Tuning a nanobody against a fungal cyclin-dependent kinase regulatory subunit

The chemical problem here is a mixed surface: aromatic and aliphatic side chains on β-strands, bordered by loops carrying both positive and negative charges. A binder has to cover the greasy parts without stranding polar groups that would otherwise be in water. The target is the cyclin-dependent kinases regulatory subunit from an ascomycete, and the binder is a 126-residue nanobody. Every structure and every effect on binding below is computed, not measured.

Target sequence: MATTAKNTAALVSSPPSRKNARSVRSLTDAERARLEEFAELIHYSPRYSDDSHEYRHVMLPKQMLKVIPKEYFDGDTGTLKILYEEEWRGLGITQSLGWEHYETHVPEPWILLFRRSK

Starting nanobody: QVQLVESGGGSVQAGGSLRLSCAASGNISNIQALGWFRQAPGKEREGVAALRKEEGTTYYADSVKGRFTVSLDNAKNTVYLQMNSLKPEDTALYYCAALLGPYSTAPFLKSAFNYWGQGTQVTVSA

Numbering runs sequentially along each chain, with no antibody scheme. Replacements are always in the nanobody, and each mutant is built on and compared with the baseline, meaning the best design so far.

1. Applied to the starting design, S111→P is predicted to disfavor binding heavily. S111, in CDR3, hydrogen-bonds to target E108, whereas the proline mutant yields no reliable docking arrangement. Proline removes the hydroxyl and restricts the backbone, and either could be responsible.

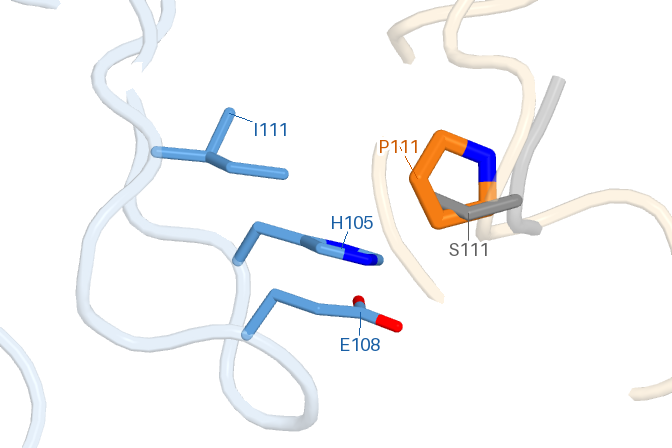
S111→P near target H105, E108 and I111, with the old side chain gray, the new one orange and target residues blue. Only one of the repeated predictions is pictured each time, with dashes for its possible hydrogen bonds; the discussion ignores those that don't recur across predictions.

2. Should T57→E be adopted, the target is expected to be held more weakly. This CDR2 threonine only grazes target D50, while the glutamate hydrogen-bonds to target T94 in a different pose. Putting a carboxylate near an aspartate may be what drives the nanobody elsewhere.

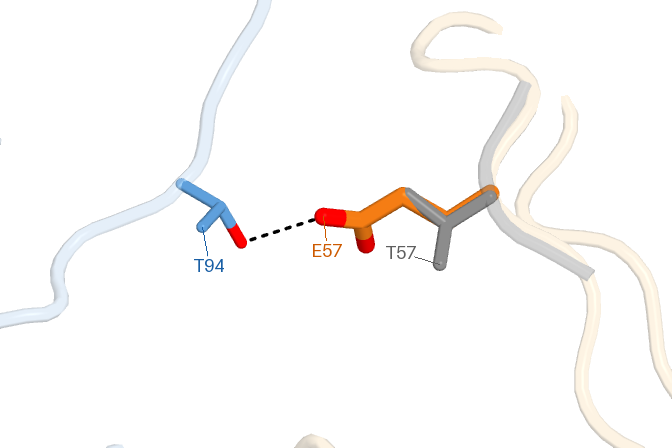
T57→E with target T94, the old binder laid onto the new pose.

3. Against the target, the F108→Y mutant is predicted to perform far worse than the baseline. F108 in CDR3 rests against target Y48, and with tyrosine there the complex cannot be modelled with confidence. The only addition is a hydroxyl, which suggests little tolerance for extra length or polarity at the ring's tip.

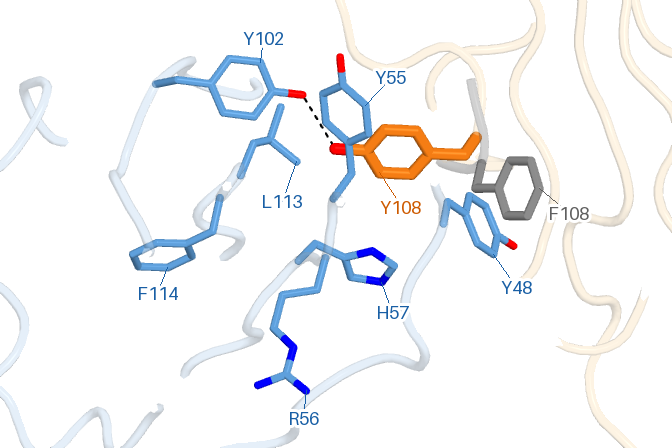
F108→Y among target Y48, Y55, R56, H57, Y102, L113 and F114.

4. E55→S comes out as affinity-enhancing in the prediction. Neither side chain at this CDR2 position keeps a contact with the target, although the nanobody's Y103 now also reaches target V106. Shedding a negative charge near a site with several acids might help, but the effect looks indirect. S55 joins the baseline.

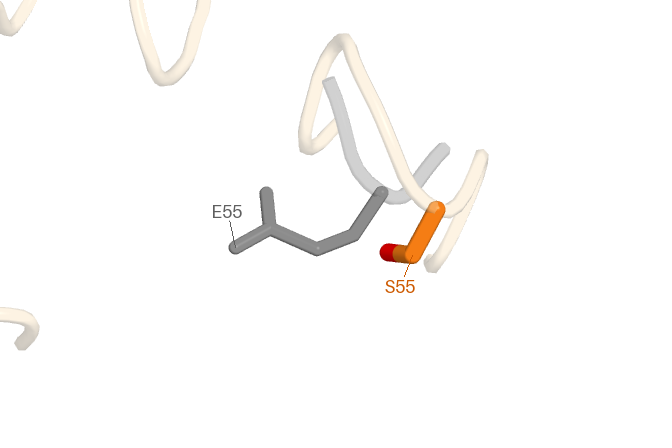
E55→S, with no target residue close enough to draw.

5. The thing to know about T105→L with A106→V, both in CDR3, is that the pair weakens the modelled interaction. T105 hydrogen-bonds to target E103, including through backbone, and leucine makes no lasting contact. Valine keeps alanine's contact with target L113, while the nanobody's Y59 loses target Y48. The missing hydrogen bonds are a plausible cause, but the two replacements cannot be separated.

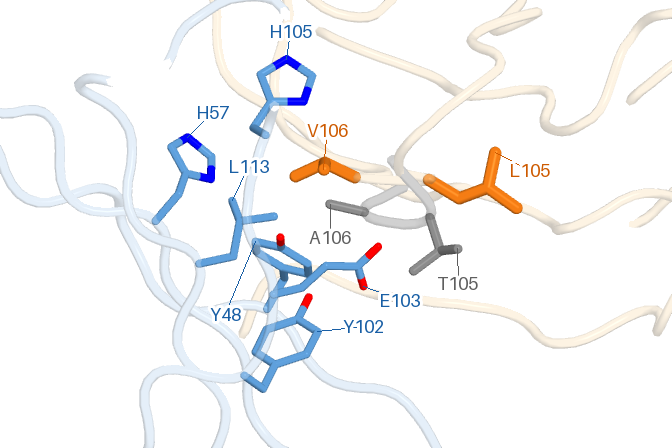
T105→L and A106→V with target Y48, H57, Y102, E103, H105 and L113.

6. With L109→N, the predicted interface is far worse than the baseline's. This CDR3 leucine nestles against target H57, H105 and I111, and the asparagine mutant finds no dependable pose. A shorter, polar amide is probably a poor substitute for hydrocarbon against two rings and an isoleucine.

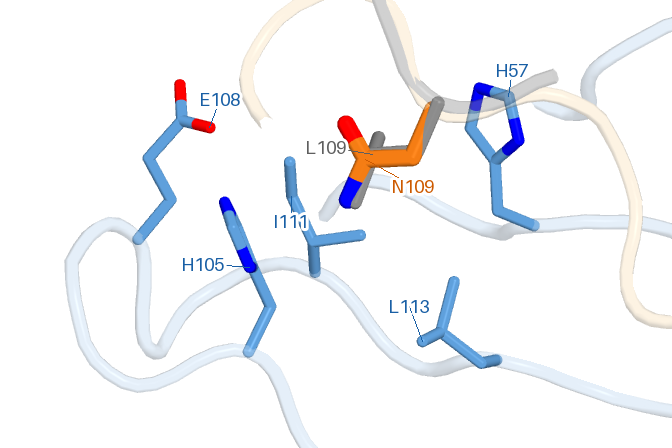
L109→N laid onto the earlier pose, with target H57, H105, E108, I111 and L113.

7. Applied to the baseline, T105→S disfavors binding in the model. Serine still touches and hydrogen-bonds to target E103, but the backbone hydrogen bond disappears, as does the contact between the nanobody's Y103 and target V106. A hydroxyl alone is apparently not enough, and threonine's branching may help shape the loop.

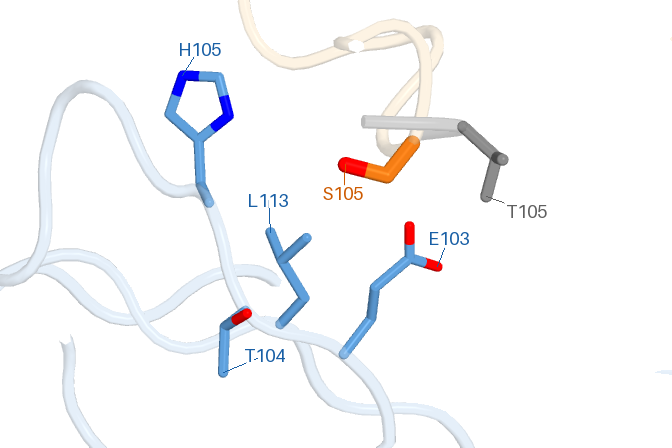
T105→S beside target E103, T104, H105 and L113.

8. Should T58→K and F113→Y be adopted together, a tighter hold on the target is predicted. Position 58 in CDR2 only brushes target S49 and D50, before and after, and position 113 in CDR3 stays off the interface. Lysine could complement D50 at a distance, but no salt bridge appears and neither replacement is tested alone. Both enter the baseline.

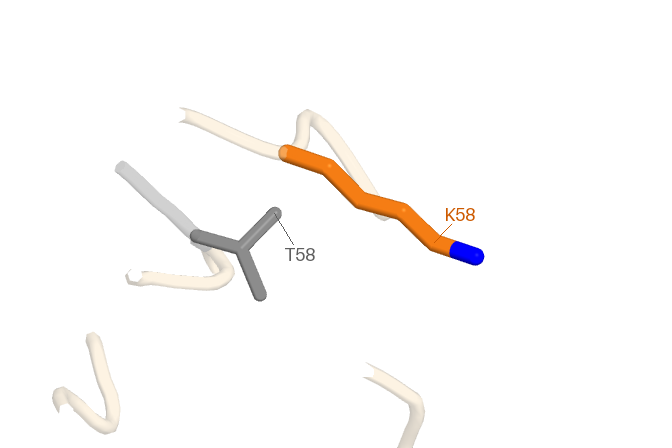
T58→K, with no target residue near enough to show.

9. The A33→V mutant is computed to outperform the baseline. Neither residue at this CDR1 position engages the target, and the only contact change is the loss of a hydrogen bond the nanobody's S111 had been making to target H105. The contacts do not explain the gain, though valine might support the neighboring loops better. V33 is carried forward.

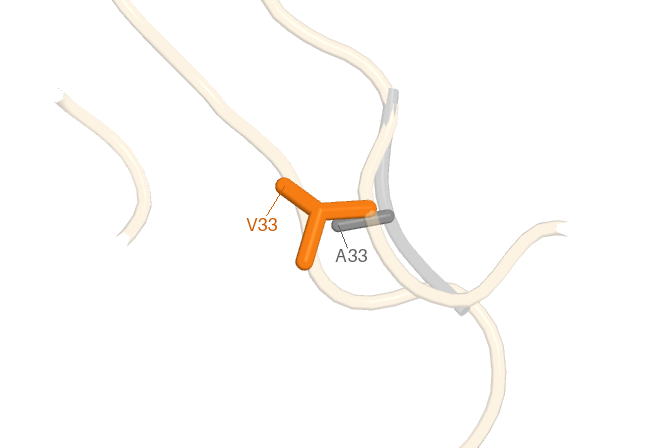
A33→V, with no target residue within drawing range.

10. Y103→F reads as roughly affinity-neutral in the prediction. The CDR3 tyrosine lies against target V106 and P107, and phenylalanine keeps both while also touching target H105. The ring seems to do the work, with the hydroxyl dispensable. The baseline keeps Y103.

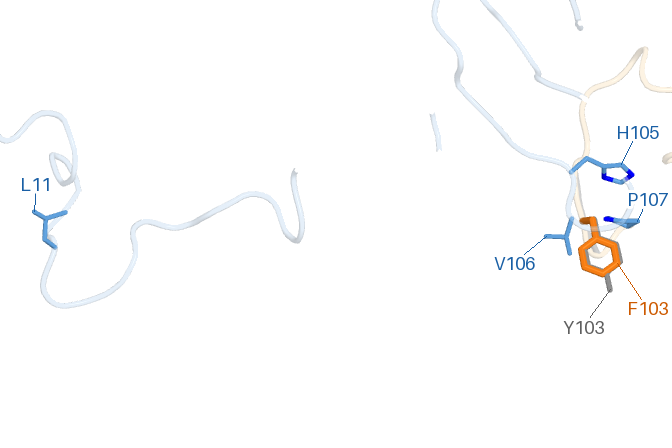
Y103→F with target L11, H105, V106 and P107.

11. The point about P102→R with F108→M is that this CDR3 pair is predicted to weaken the interaction. Position 102 has no persistent target contact either way, and methionine still meets target Y48. Nearby, the nanobody's S104 loses its hydrogen bond to target E103 and its backbone bond to target H105, while S104 and S111 form other bonds to H105. Losing either proline's rigidity or the aromatic ring could be the cause.

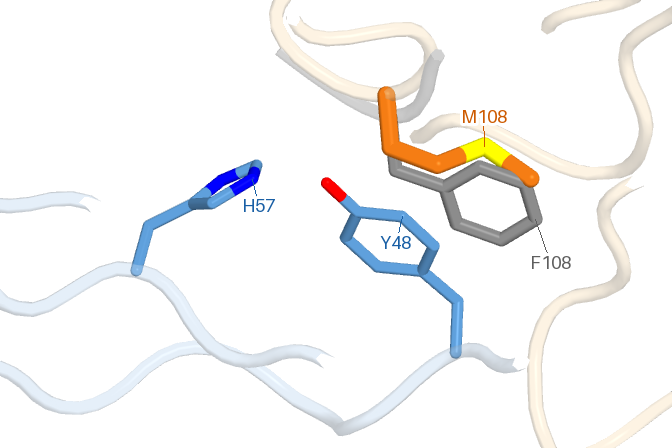
F108→M beside target Y48 and H57.

12. The modelled interface for L109→Q falls far below the baseline's. Glutamine still touches target H57 and H105 and even hydrogen-bonds to H57, but it gives up leucine's contact with target I111. As with asparagine, an amide appears unable to replace nonpolar packing here.

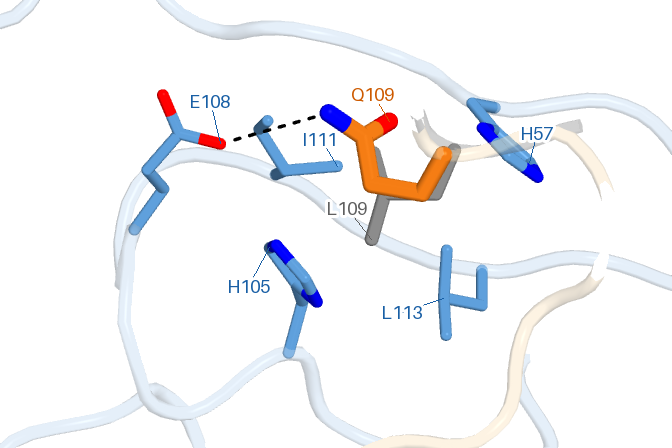
L109→Q among target H57, H105, E108, I111 and L113.

13. Applied to the baseline, E54→R is predicted to be about binding-neutral, and it is not kept. Neither side chain at this CDR2 position settles against the target. That a full charge reversal does so little argues against a general rule that a more positive CDR2 is better.

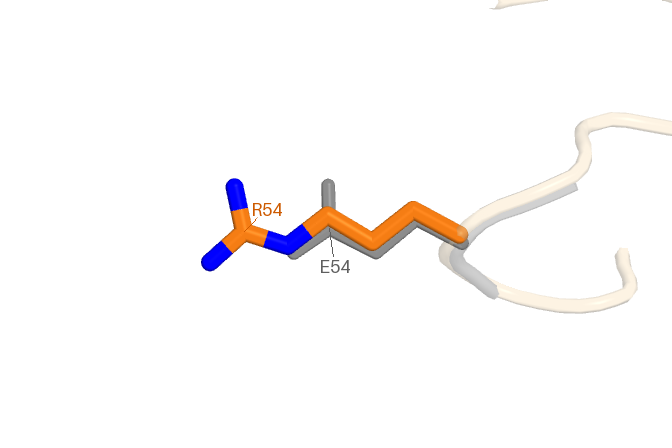
E54→R, with no target residue close enough to appear.

14. Should Y103→M be adopted, the expected grip on the target is weaker. Methionine holds neither of tyrosine's contacts, target V106 and P107, and the nanobody's S104 loses its backbone hydrogen bond to target H105. Since phenylalanine is tolerated, the position seems to need a flat ring more than mere hydrophobicity.

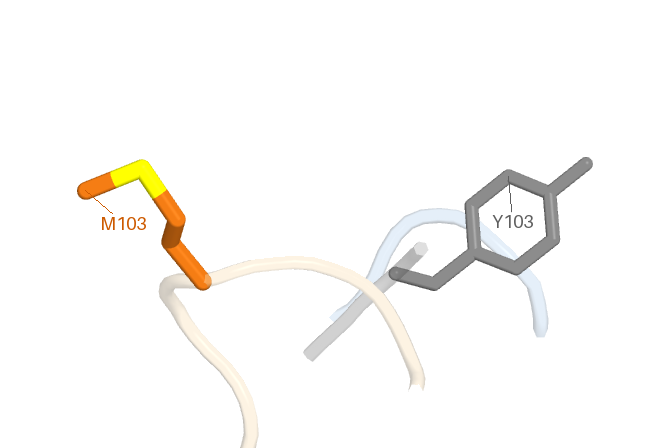
Y103→M, the old binder laid onto the new pose, with no target residue close enough to draw.

15. F108→Y, this time on the updated baseline, is again predicted to perform far worse. There is now a pose to inspect: tyrosine keeps target Y48, adds target Y55, R56 and H57, and hydrogen-bonds to the R56 backbone. The nanobody's A61 gains target Y48, and its Y103 gains a backbone bond to target V106. However, its S104 trades the bond to target E103 and the backbone bond to target H105 for another bond to H105. Accommodating the hydroxyl may displace the loop, so extra contacts need not mean a better fit.

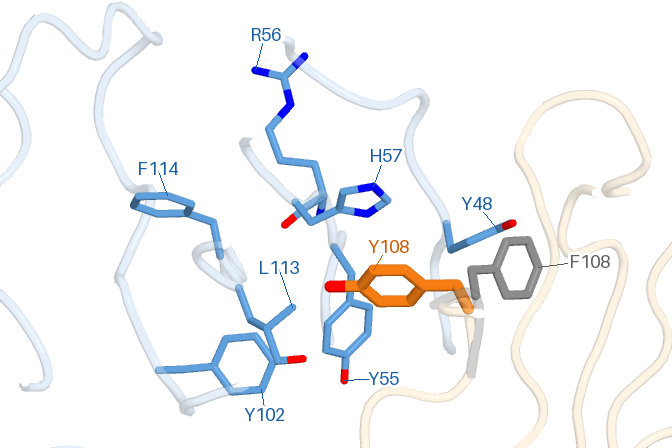
F108→Y surrounded by target Y48, Y55, R56, H57, Y102, L113 and F114.

16. Together, A106→N and A112→P in CDR3 are computed to reduce affinity. Asparagine keeps alanine's contact with target L113 and hydrogen-bonds to target Y48 and Y102, while proline presses on target H105, which A112 scarcely reaches. The nanobody's L109 gains target L113, and its S111 bonds to target H105. In exchange, three baseline contacts go: Y59 with target Y48, Y103 with target V106, and the S104 backbone bond with target H105. Those losses may outweigh the gains, though neither replacement can be blamed alone.

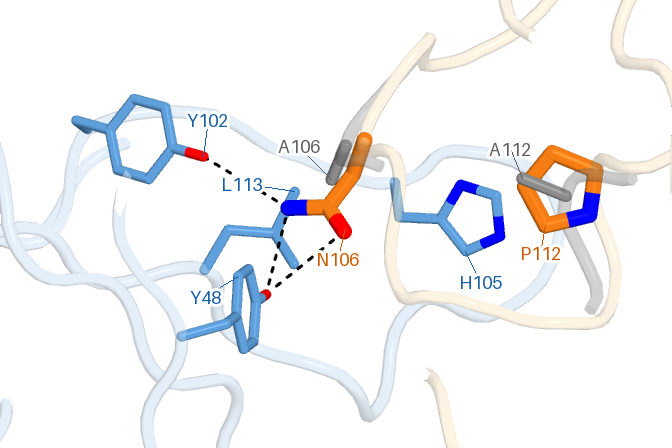
A106→N and A112→P with target Y48, Y102, H105 and L113.

17. What matters about R52→P with L109→I is that the pair greatly weakens the predicted interaction. Position 52 in CDR2 has no stable target contact before or after. Isoleucine keeps leucine's three partners and adds target L113, but the pose shifts. The nanobody's S104 loses target E103 and H105, its T105 picks up a bond to E103, and its D62 approaches the like-charged target E54. Either proline distorting CDR2 or isoleucine's different branching could be responsible.

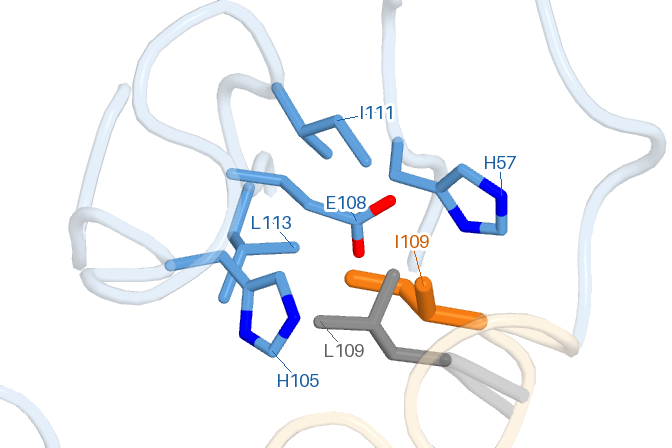
L109→I among target H57, H105, E108, I111 and L113.

The best design overall is mutant 9, which carries A33→V, E55→S, T58→K and F113→Y. It is predicted to bind far better than the start, with a confidently modelled interface, although none of its replacements makes a firm target contact.

Final nanobody: QVQLVESGGGSVQAGGSLRLSCAASGNISNIQVLGWFRQAPGKEREGVAALRKESGTKYYADSVKGRFTVSLDNAKNTVYLQMNSLKPEDTALYYCAALLGPYSTAPFLKSAYNYWGQGTQVTVSA

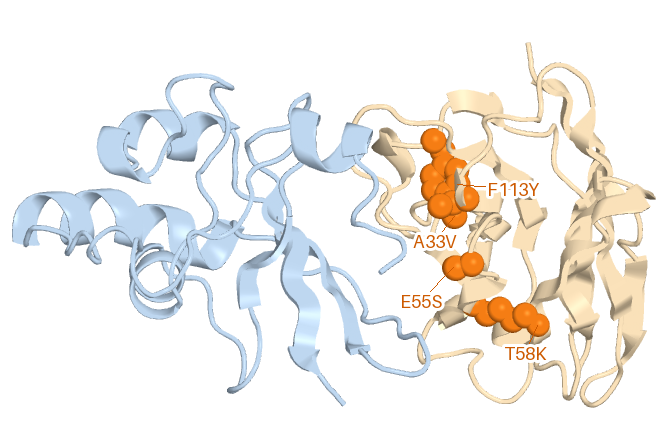
The whole final complex, with the target pale blue, the nanobody pale orange and the side chains that differ from the start as orange spheres.

So what does this target want? The predictions favor a closely fitted nonpolar core in CDR3: leucine at 109 against target H57, H105 and I111, phenylalanine at 108 and proline at 107 against target Y48, and an aromatic ring at 103 over target V106 and P107. A106 covers target L113, and both mutants that enlarge it fare worse, though each carries a second replacement. Around that core, the nanobody's S104 bonds to target E103 and H105, and its S111 to target E108. Threonine remains the preferred residue at 105, even without a steady contact in the final model.

A second patch comes from CDR2 and the adjoining framework. T57 meets target D50, Y59 covers target Y48, D50 and Y55, Y60 and K65 hydrogen-bond to target S49, and D62 forms a salt bridge with target R47. Of these, only position 57 is varied, so the others' roles rest on the modelled contacts alone.

The predictions argue against amides at 109, tyrosine at 108, methionine at 103, proline at 111 and glutamate at 57. They favor preserving the contacting side chains and looking for gains in the positions around them.